Sequence variants of a nanobody modelled against the PPC domain of AT-hook motif nuclear-localized protein 18

The target is the PPC domain of Arabidopsis thaliana AT-hook motif nuclear-localized protein 18.

Target sequence: ANAFRCHVMEITNACDVMESLAVFARRRQRGVCVLTGNGAVTNVTVRQPGGGVVSLHGRFEILSLSGSFLPPPAPPAASGLKVYLAGGQGQVIGGSVVGPLTASSPVVVMAASFGNASYERLPLEEEEETEREID

Starting nanobody (numbered sequentially, not by an antibody scheme): ELQLVESGGGLVQAGGSLTVSCAASGRTFGIRIMGWSRQAPGKERELVAGILNGGILFYADTVKGRFTISRDNAKNTLYLQMNSLKPEDTAMYYCAAILVDSGGNVHQYWGQGTQVTVSG

Predicted structure:
């Protein structure tokens, strides 16, 4: 089987982007890595860094969309989306999506899919060097 | 621009082990997928293994159980540990990355490859 495939998908207005991608992954029994998303969404709830949950009412343009969806038996924590949206006055608002992500325009998603996924957590490693100050 | 440089290839006897490395330098933020592909003489390039953000790994059926992909974020280096090597694993091994830039554009990058030859 092909271990890797690229997809361009359109999610229709009024559909839940989260559910659409989850169903796509489940029906094909493939993992899905979301690369880009373009379009508009409405009534978005996100969890921000620091843990706060923010509900955003109204229509927002997608600036970036990323994440992954894995079918069972993958753990639920392996699936989800992060979104950043154009706010008023040039602001950027976003975080990890909580609940539905409802399309308010056609939403075009580019994604990669893969089969026979093996799930492993990478060891927690710092992106910066850890100083070893013994001197 | 992102640059990918493979190393660690060589000649090894069947049943042996070898680790190849891929050092990423330059613009490394925005990488969403890193992985290994290989091309044997007279054959099409095939995907071997990959790693996604969030620690999700995948393997081609032909290498599952024998090869292990891993990443060292501190060194921006991707590894492929290859055990129980067979003559059929002989190929040029290429590192690849898929990156999404700040404008939302998707880019794919390849290294120059490192040769792995399995004798016997």
């Amino acid at each position: 089987a092909n271990a890797f495939r690229c997809h361009v998908m359109e999610i229709t207005n009024a559909c839940d982007v989260m559910e659409s991608l989850a169903v796509f992954a489940r029906r094909r029994q493939r993992g899905v890595c979301v690369l880009t998303g373009n379009g508009a969404v409405t009534n978005v709830t996100v969890r921000q860094p620091g843990g706060g949950v923010v509900s955003l009412h109204g229509r927002f343009e997608i600036l970036s969309l990323s994440g992954s969806f894995l079918p069972p038996p993958a753990p639920p924590a392996a699936s989800g989306l992060k979104v950043y949206l154009a706010g008023g006055q040039g602001q950027v608002i976003g975080g990890s999506v909580v609940g539905p992500l409802t399309a308010s325009s056609p939403v075009v998603v580019m994604a990669a899919s893969f089969g026979n996924a093996s799930y492993e957590r990478l060891p927690l490693e710092e992106e910066e060097e850890t100083e070893r100050e013994i001197d | 621009e992102l640059q990918l440089v493979e190393s660690g290839g060589g000649l090894v006897q069947a049943g042996g082990s070898l680790t190849v490395s891929c050092a990423a330098s330059g613009r490394t933020f925005g990488i969403r997928i890193m992985g290994w592909s290989r091309q044997a003489p007279g054959k099409e390039r095939e995907l071997v293994a990959g790693i996604l953000n969030g620690g999700i790994l995948f393997y081609a059926d032909t290498v599952k159980g024998r090869f292990t992909i891993s990443r060292d974020n501190a060194k921006n280096t991707l590894y492929l540990q290859m055990n129980s090597l067979k003559p059929e694993d002989t190929a040029m091994y290429y590192c690849a990355a898929i990156l999404v830039d700040s404008g939302g554009n998707v880019h794919q990058y390849w290294g120059q490859g490192t040769q792995v030859t399995v004798s016997g």

All structures and outcomes described here are model predictions, not experimental measurements.

Round 1 tests N53->F in CDR2, where the asparagine has no stable target contact. The variant is inferior by the score, and the starting design remains the reference, the best design so far. F53 lies against target S66 and E129, but binder I56 leaves target L70, so the ring may cost more in rearrangement than it gains.

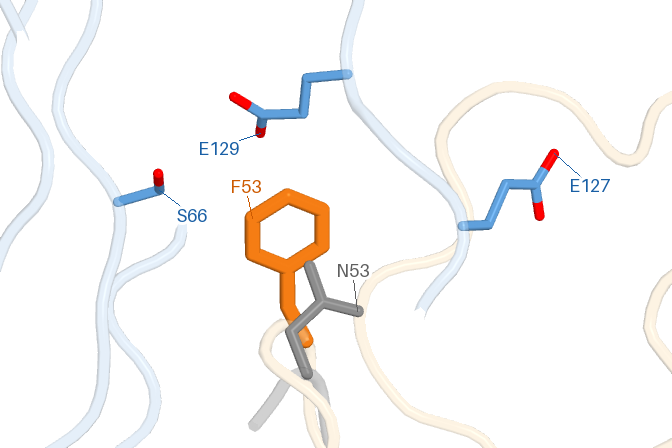
N53->F near target S66, E127 and E129, with the old side chain gray, the new one orange and target residues blue. These views use one predicted model apiece and draw its polar contacts as dashes; a bond that most other predictions lack is treated as absent in the text.

Round 2 combines N53->F, G54->N and F58->I in CDR2 with G103->R in CDR3. Of the old residues, only F58 holds steady contacts, with target F4, F114 and A117. By the model, the variant is slightly more likely to bind, and it becomes the reference. F53 meets target C33, S66 and G67, N54 hydrogen-bonds to target S68, I58 keeps target F4 and F114, and R103 finds no lasting partner. Since N53->F alone is unfavorable, the gain presumably depends on its companions.

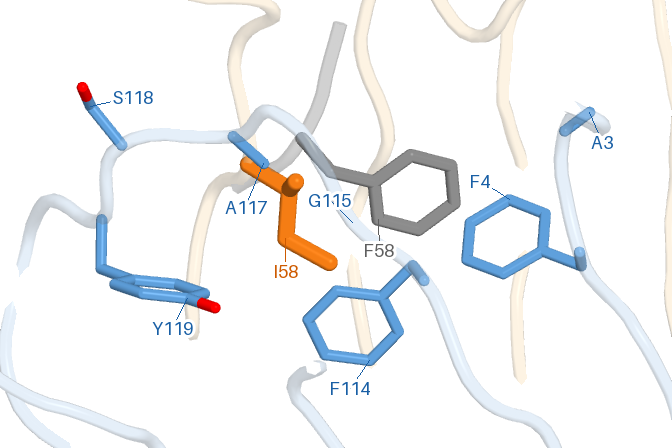
F58->I with target F4, F114, A117 and Y119.

Round 3 makes G104->N in CDR3, replacing a glycine that only grazes target T36 and M110. The result is superior by the score and is carried forward. N104 rests against target T36, suggesting that a small polar side chain fills space that glycine leaves open beside this polar strand residue.

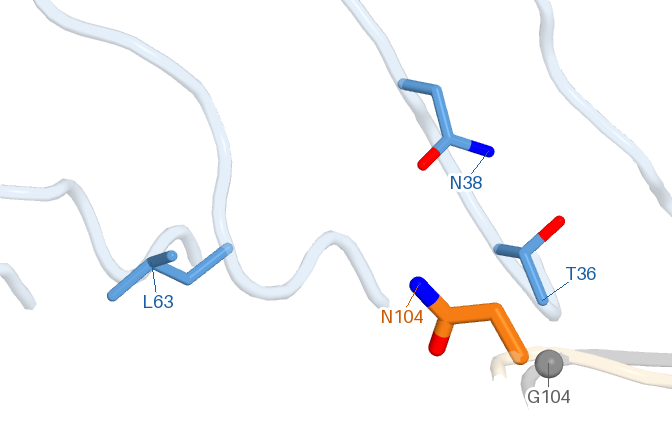
G104->N beside target T36, N38 and L63.

Round 4 introduces I33->V, F53->N, L99->R and N104->G. In the reference, I33 of CDR1 touches target F4 and C33, F53 covers target C33, S66 and G67, N104 meets target T36, and L99 has no steady partner. The model rates this variant less likely to bind. The binder shifts, and although R99 forms a salt bridge with target D135, the other new residues make only glancing contacts. A charge pair at the chain end apparently cannot replace the lost packing.

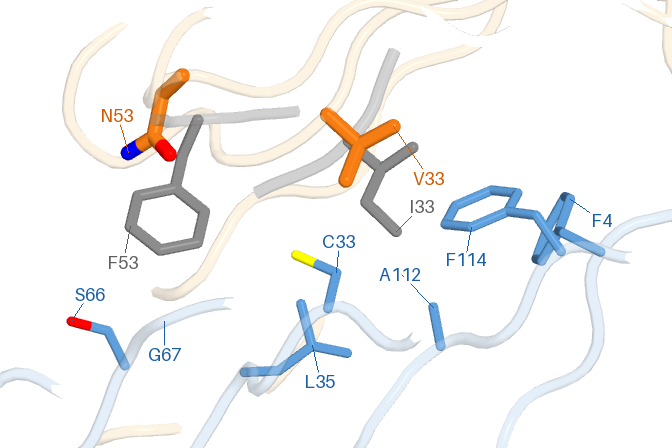
F53->N and I33->V near target F4, C33, S66 and F114.

In round 5, F53->D replaces the ring lying on target C33, S66 and G67. Slightly superior by the score, this design becomes the reference. D53 has no stable target contact, but binder R32 regains a hydrogen bond to the target L35 backbone. The ring seems dispensable, and aspartate may help indirectly by letting R32 settle.

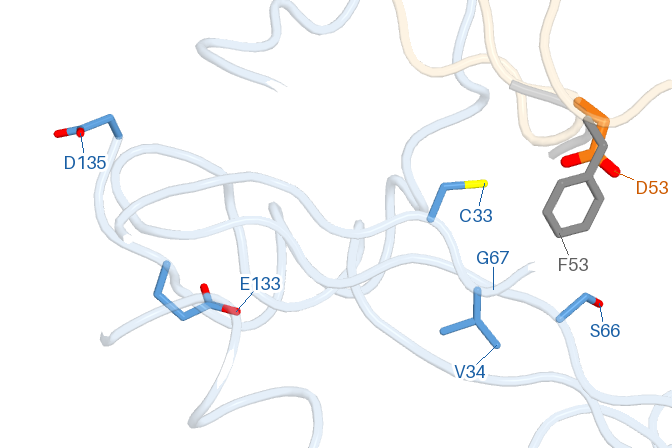
F53->D with target C33, V34, S66 and G67.

Round 6 pairs G55->I with I58->V in CDR2. G55 only brushes target E120, R121 and L122, while I58 sits on target F4 and F114. The pair makes binding more likely, by the model, and both mutations are kept. I55 leans on target R121 and forms a backbone hydrogen bond with target L122, V58 contacts target F114 and Y119, and N54 loses its bond to target S68. A beta-branched residue at 55 may favor strand-like pairing, although this round does not separate the two mutations.

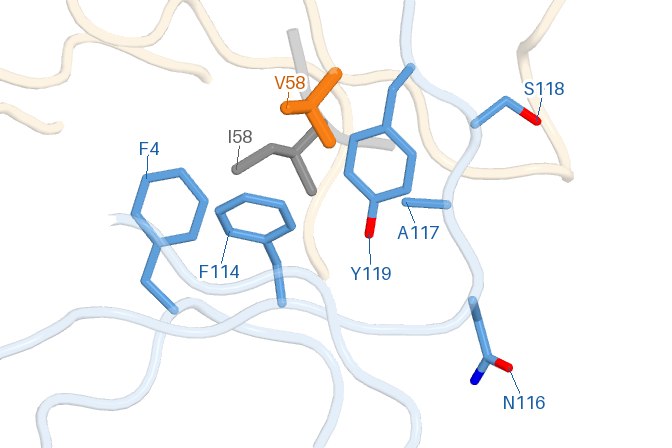
I58->V among target F4, F114 and Y119.

Round 7 applies R32->Y, D53->F, I55->G and V58->I. R32 in CDR1 hydrogen-bonds to the backbone of target V34 and L35 and lies against L35 and S66. D53 skims target C33 and G67, I55 engages target R121 and L122, and V58 touches target F114 and Y119. By the score, the variant is far inferior. Y32 keeps the packing without the hydrogen bonds, and G55 gives up target R121, although F53 and I58 add contacts. Losing arginine's hydrogen-bond donors is a plausible cause, but it is not isolated.

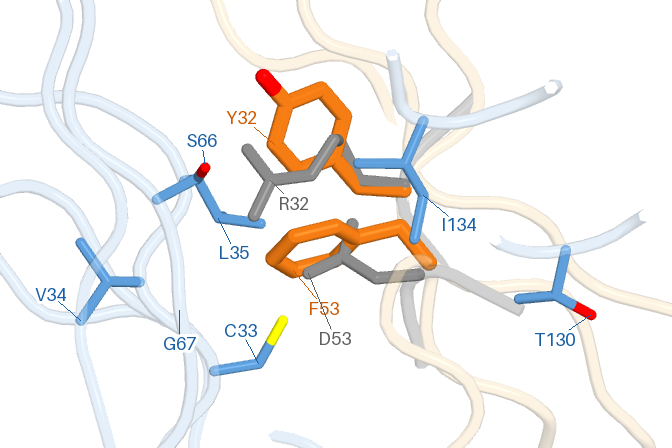
R32->Y and D53->F near target C33, V34, L35 and S66.

Round 8 tests L52->Y, at a CDR2 leucine seated on target C33 and F114. Binding is far less likely, by the model. Y52 retains both partners and reaches target F4, but the binder moves, breaking the contact of I33 with target C33 and the bond of I55 to target L122. The site probably lacks room for a ring in the original pose.

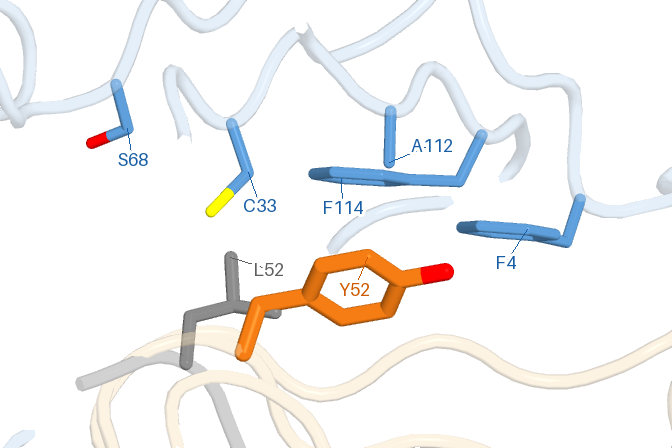
L52->Y with target F4, C33 and F114.

Round 9 joins I55->G to N104->G. I55 contacts target R121 and L122, while N104 touches target T36 and, in this reference, hydrogen-bonds to the target L63 backbone. The double mutant is inferior by the score. G55 preserves the backbone bond, G104 scarcely reaches target T36, and binder R32 loses its bonds to target V34 and L35. The glycines may loosen both loops.

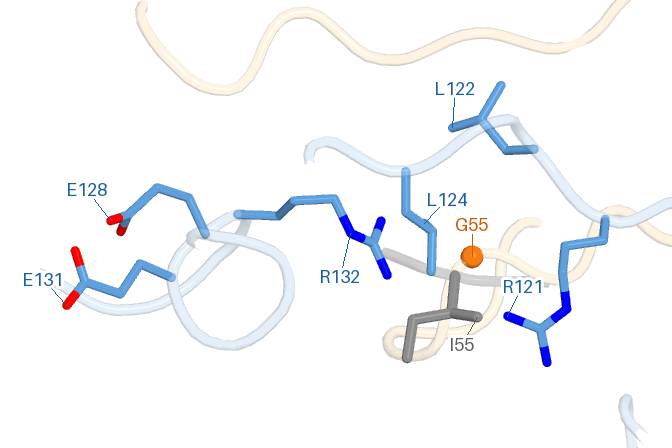
I55->G beside target R121, L122 and L124.

In round 10, L57->H changes a CDR2 residue that pairs with the target E120 backbone and rests on target L122. The variant is probably less likely to bind, by the model, and is not kept. H57 maintains both interactions, so its contacts offer little explanation, though binder I56 loses target R121.

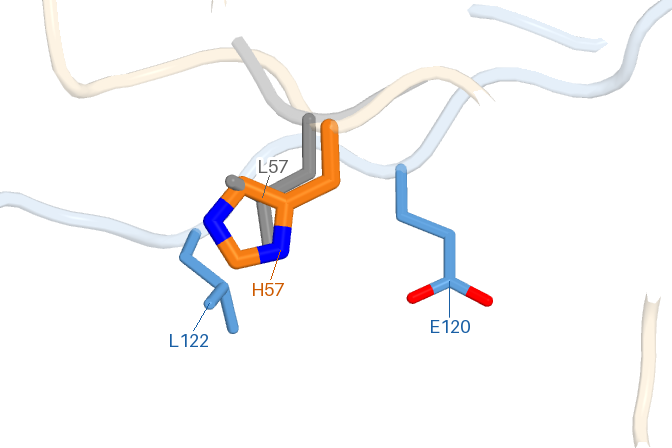
L57->H next to target E120 and L122.

Round 11 makes I55->M, where isoleucine lies along target R121 and bonds to target L122. The score is essentially unchanged, and the reference stands. M55 keeps the backbone bond without the packing, while binder N104 gains hydrogen bonds to target G37 and N38. Packing on target R121 thus appears either nonessential or offset elsewhere.

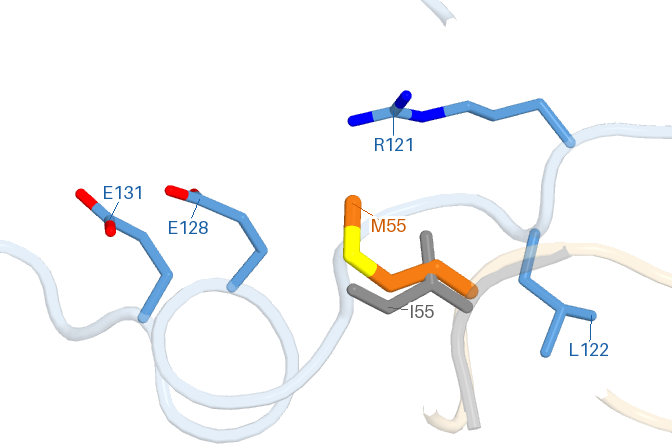
I55->M with target R121, L122, E128 and E131.

Round 12 alters the neighboring residue with I56->M; this isoleucine contacts target L70, Y119 and R121. The mutant proves inferior by the score. M56 keeps target L70 and R121 and trades Y119 for A78 and E120, while binder I55 slips off target R121. A compact, branched side chain may fit here better than a long, flexible one.

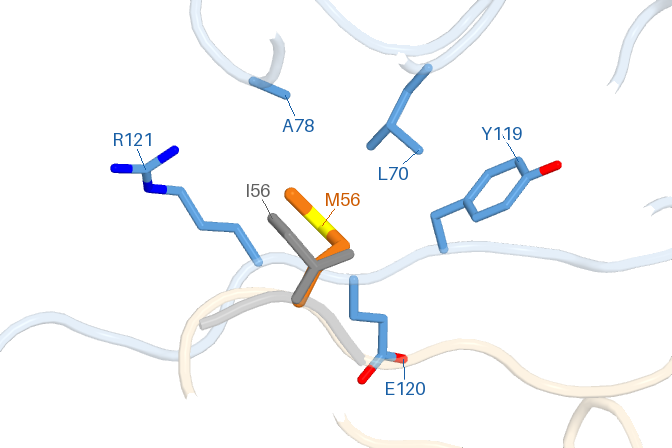
I56->M among target L70, A78, Y119, E120 and R121.

Round 13 comprises L52->I, D53->N, I55->G and N104->G. Beforehand, L52 sits on target C33 and F114, D53 grazes target C33 and G67, I55 engages target R121 and L122, and N104 meets target T36 and L63. The model finds this design far less likely to bind. I52 keeps leucine's partners and N53 bonds to the target G67 backbone, but both glycines lose packing, and binder I56 leaves target L70 and Y119. The drop exceeds that of round 9, suggesting a further cost from position 52, 53 or both.

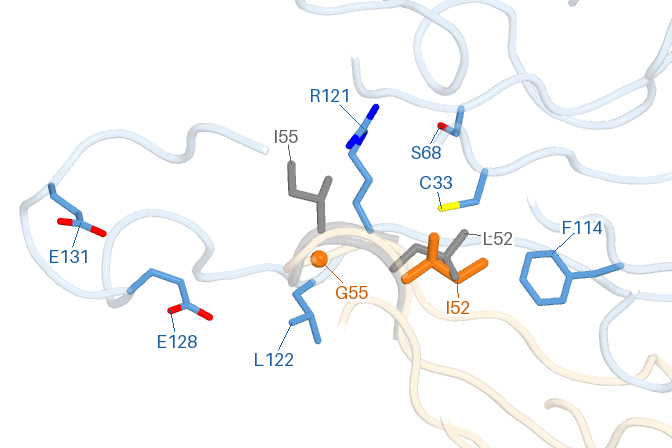
I55->G and L52->I near target C33, F114, R121 and L122.

Round 14 tests Y59->N, at a CDR2 position whose backbone pairs with target S118. By the model, binding is about equally likely, and Y59 stays. N59 makes the same bond, consistent with a contact that depends little on the side chain.

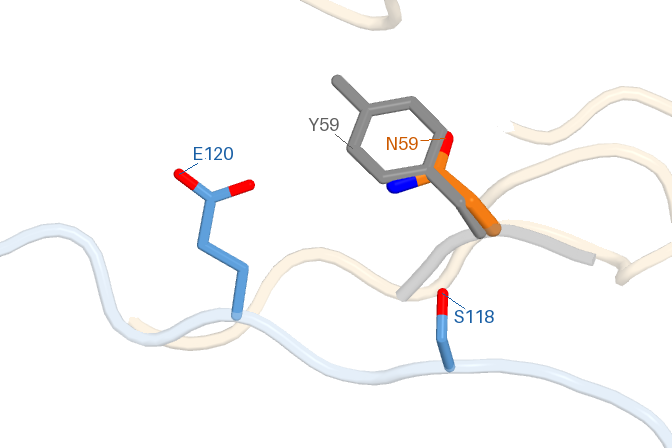
Y59->N beside target S118 and E120.

Round 15 brings together L52->W, L57->Y, Y59->L and V100->I. L52 touches target C33 and F114, L57 and Y59 pair with target E120 and S118, and V100 of CDR3 lies on target L35 and T36. The combination is far inferior by the score. The model cannot place this binder reliably, so no new contacts can be assigned. Crowding by W52 would agree with round 8, but any of the mutations could contribute.

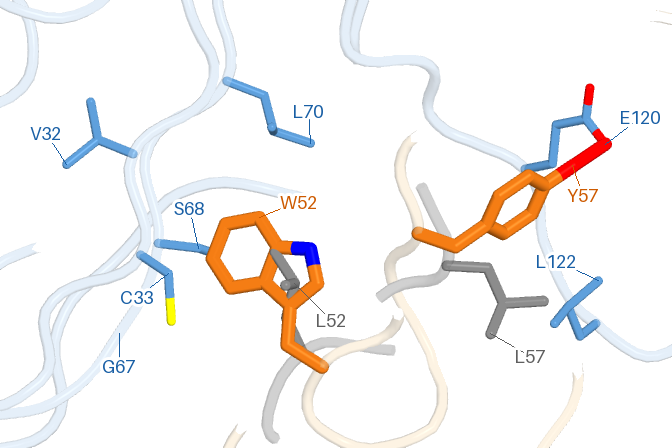
L52->W and L57->Y with target C33, S68, E120 and L122.

Round 16 makes N104->G alone, at the asparagine contacting target T36 and the L63 backbone. This leaves the design slightly less likely to bind, by the model. G104 has only a faint contact with target T36 and no bond to L63, supporting a modest contribution from asparagine. The larger loss in round 9 suggests that G55 carries its own cost.

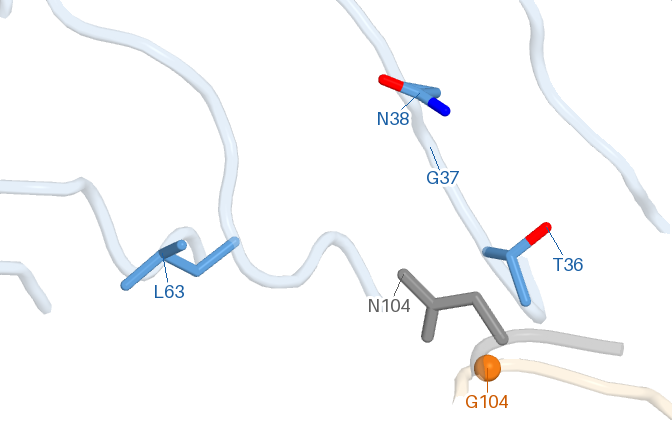
N104->G near target T36, G37, N38 and L63.

Round 17 combines F29->S, R32->Y, I55->G and V58->I. F29 in CDR1 has no steady partner, R32 bonds to target V34 and L35, I55 engages target R121 and L122, and V58 meets target F114 and Y119. The score marks the variant as far inferior. S29 stays unengaged, Y32 only rests on target L35, G55 keeps just its backbone bond, and I58 adds target F4. Binder L52 also loses target C33 and F114. The mutations shared with round 7 are the likely cause, though their separate effects are unknown.

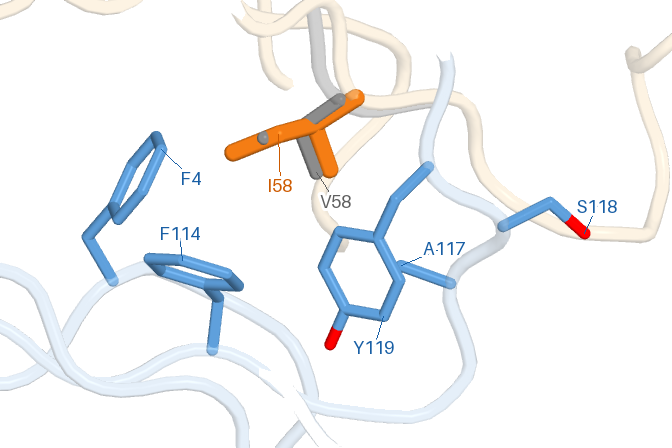
V58->I with target F4, F114 and Y119.

The best design overall is that of round 6, carrying N53->D, G54->N, G55->I, F58->V, G103->R and G104->N. It is far superior to the start by the score, and its interface is predicted with confidence.

Final sequence: ELQLVESGGGLVQAGGSLTVSCAASGRTFGIRIMGWSRQAPGKERELVAGILDNIILVYADTVKGRFTISRDNAKNTLYLQMNSLKPEDTAMYYCAAILVDSRNNVHQYWGQGTQVTVSG

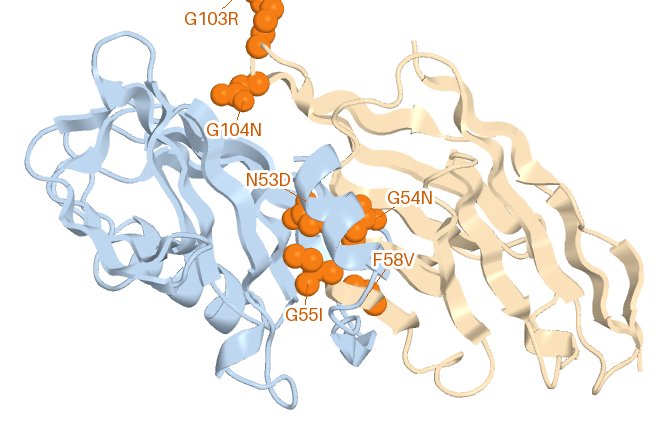
The final complex, with the target pale blue, the binder pale orange and side chains that differ from the start as orange spheres.

The predictions favor a binder that pairs backbone to backbone with target L122, E120, S118 and N116, through binder positions 55, 57, 59 and 61. Along this stretch they prefer isoleucine or methionine at 55, isoleucine at 56 and probably leucine at 57, while 59 accepts tyrosine or asparagine. Aliphatic side chains cover the hydrophobic surface: binder I33, L47, L52 and V58 on the patch of target F4, C33, F114 and Y119, and binder I98, V100 and V106 around target L35. Binder R32 and N104 supply hydrogen bonds to the target backbone, and position 53 needs no large side chain.

The predictions disfavor an aromatic ring at binder position 52, methionine at 56, and glycine at 104 and probably 55. Tyrosine at 32 also looks unfavorable, though it appears only alongside other mutations.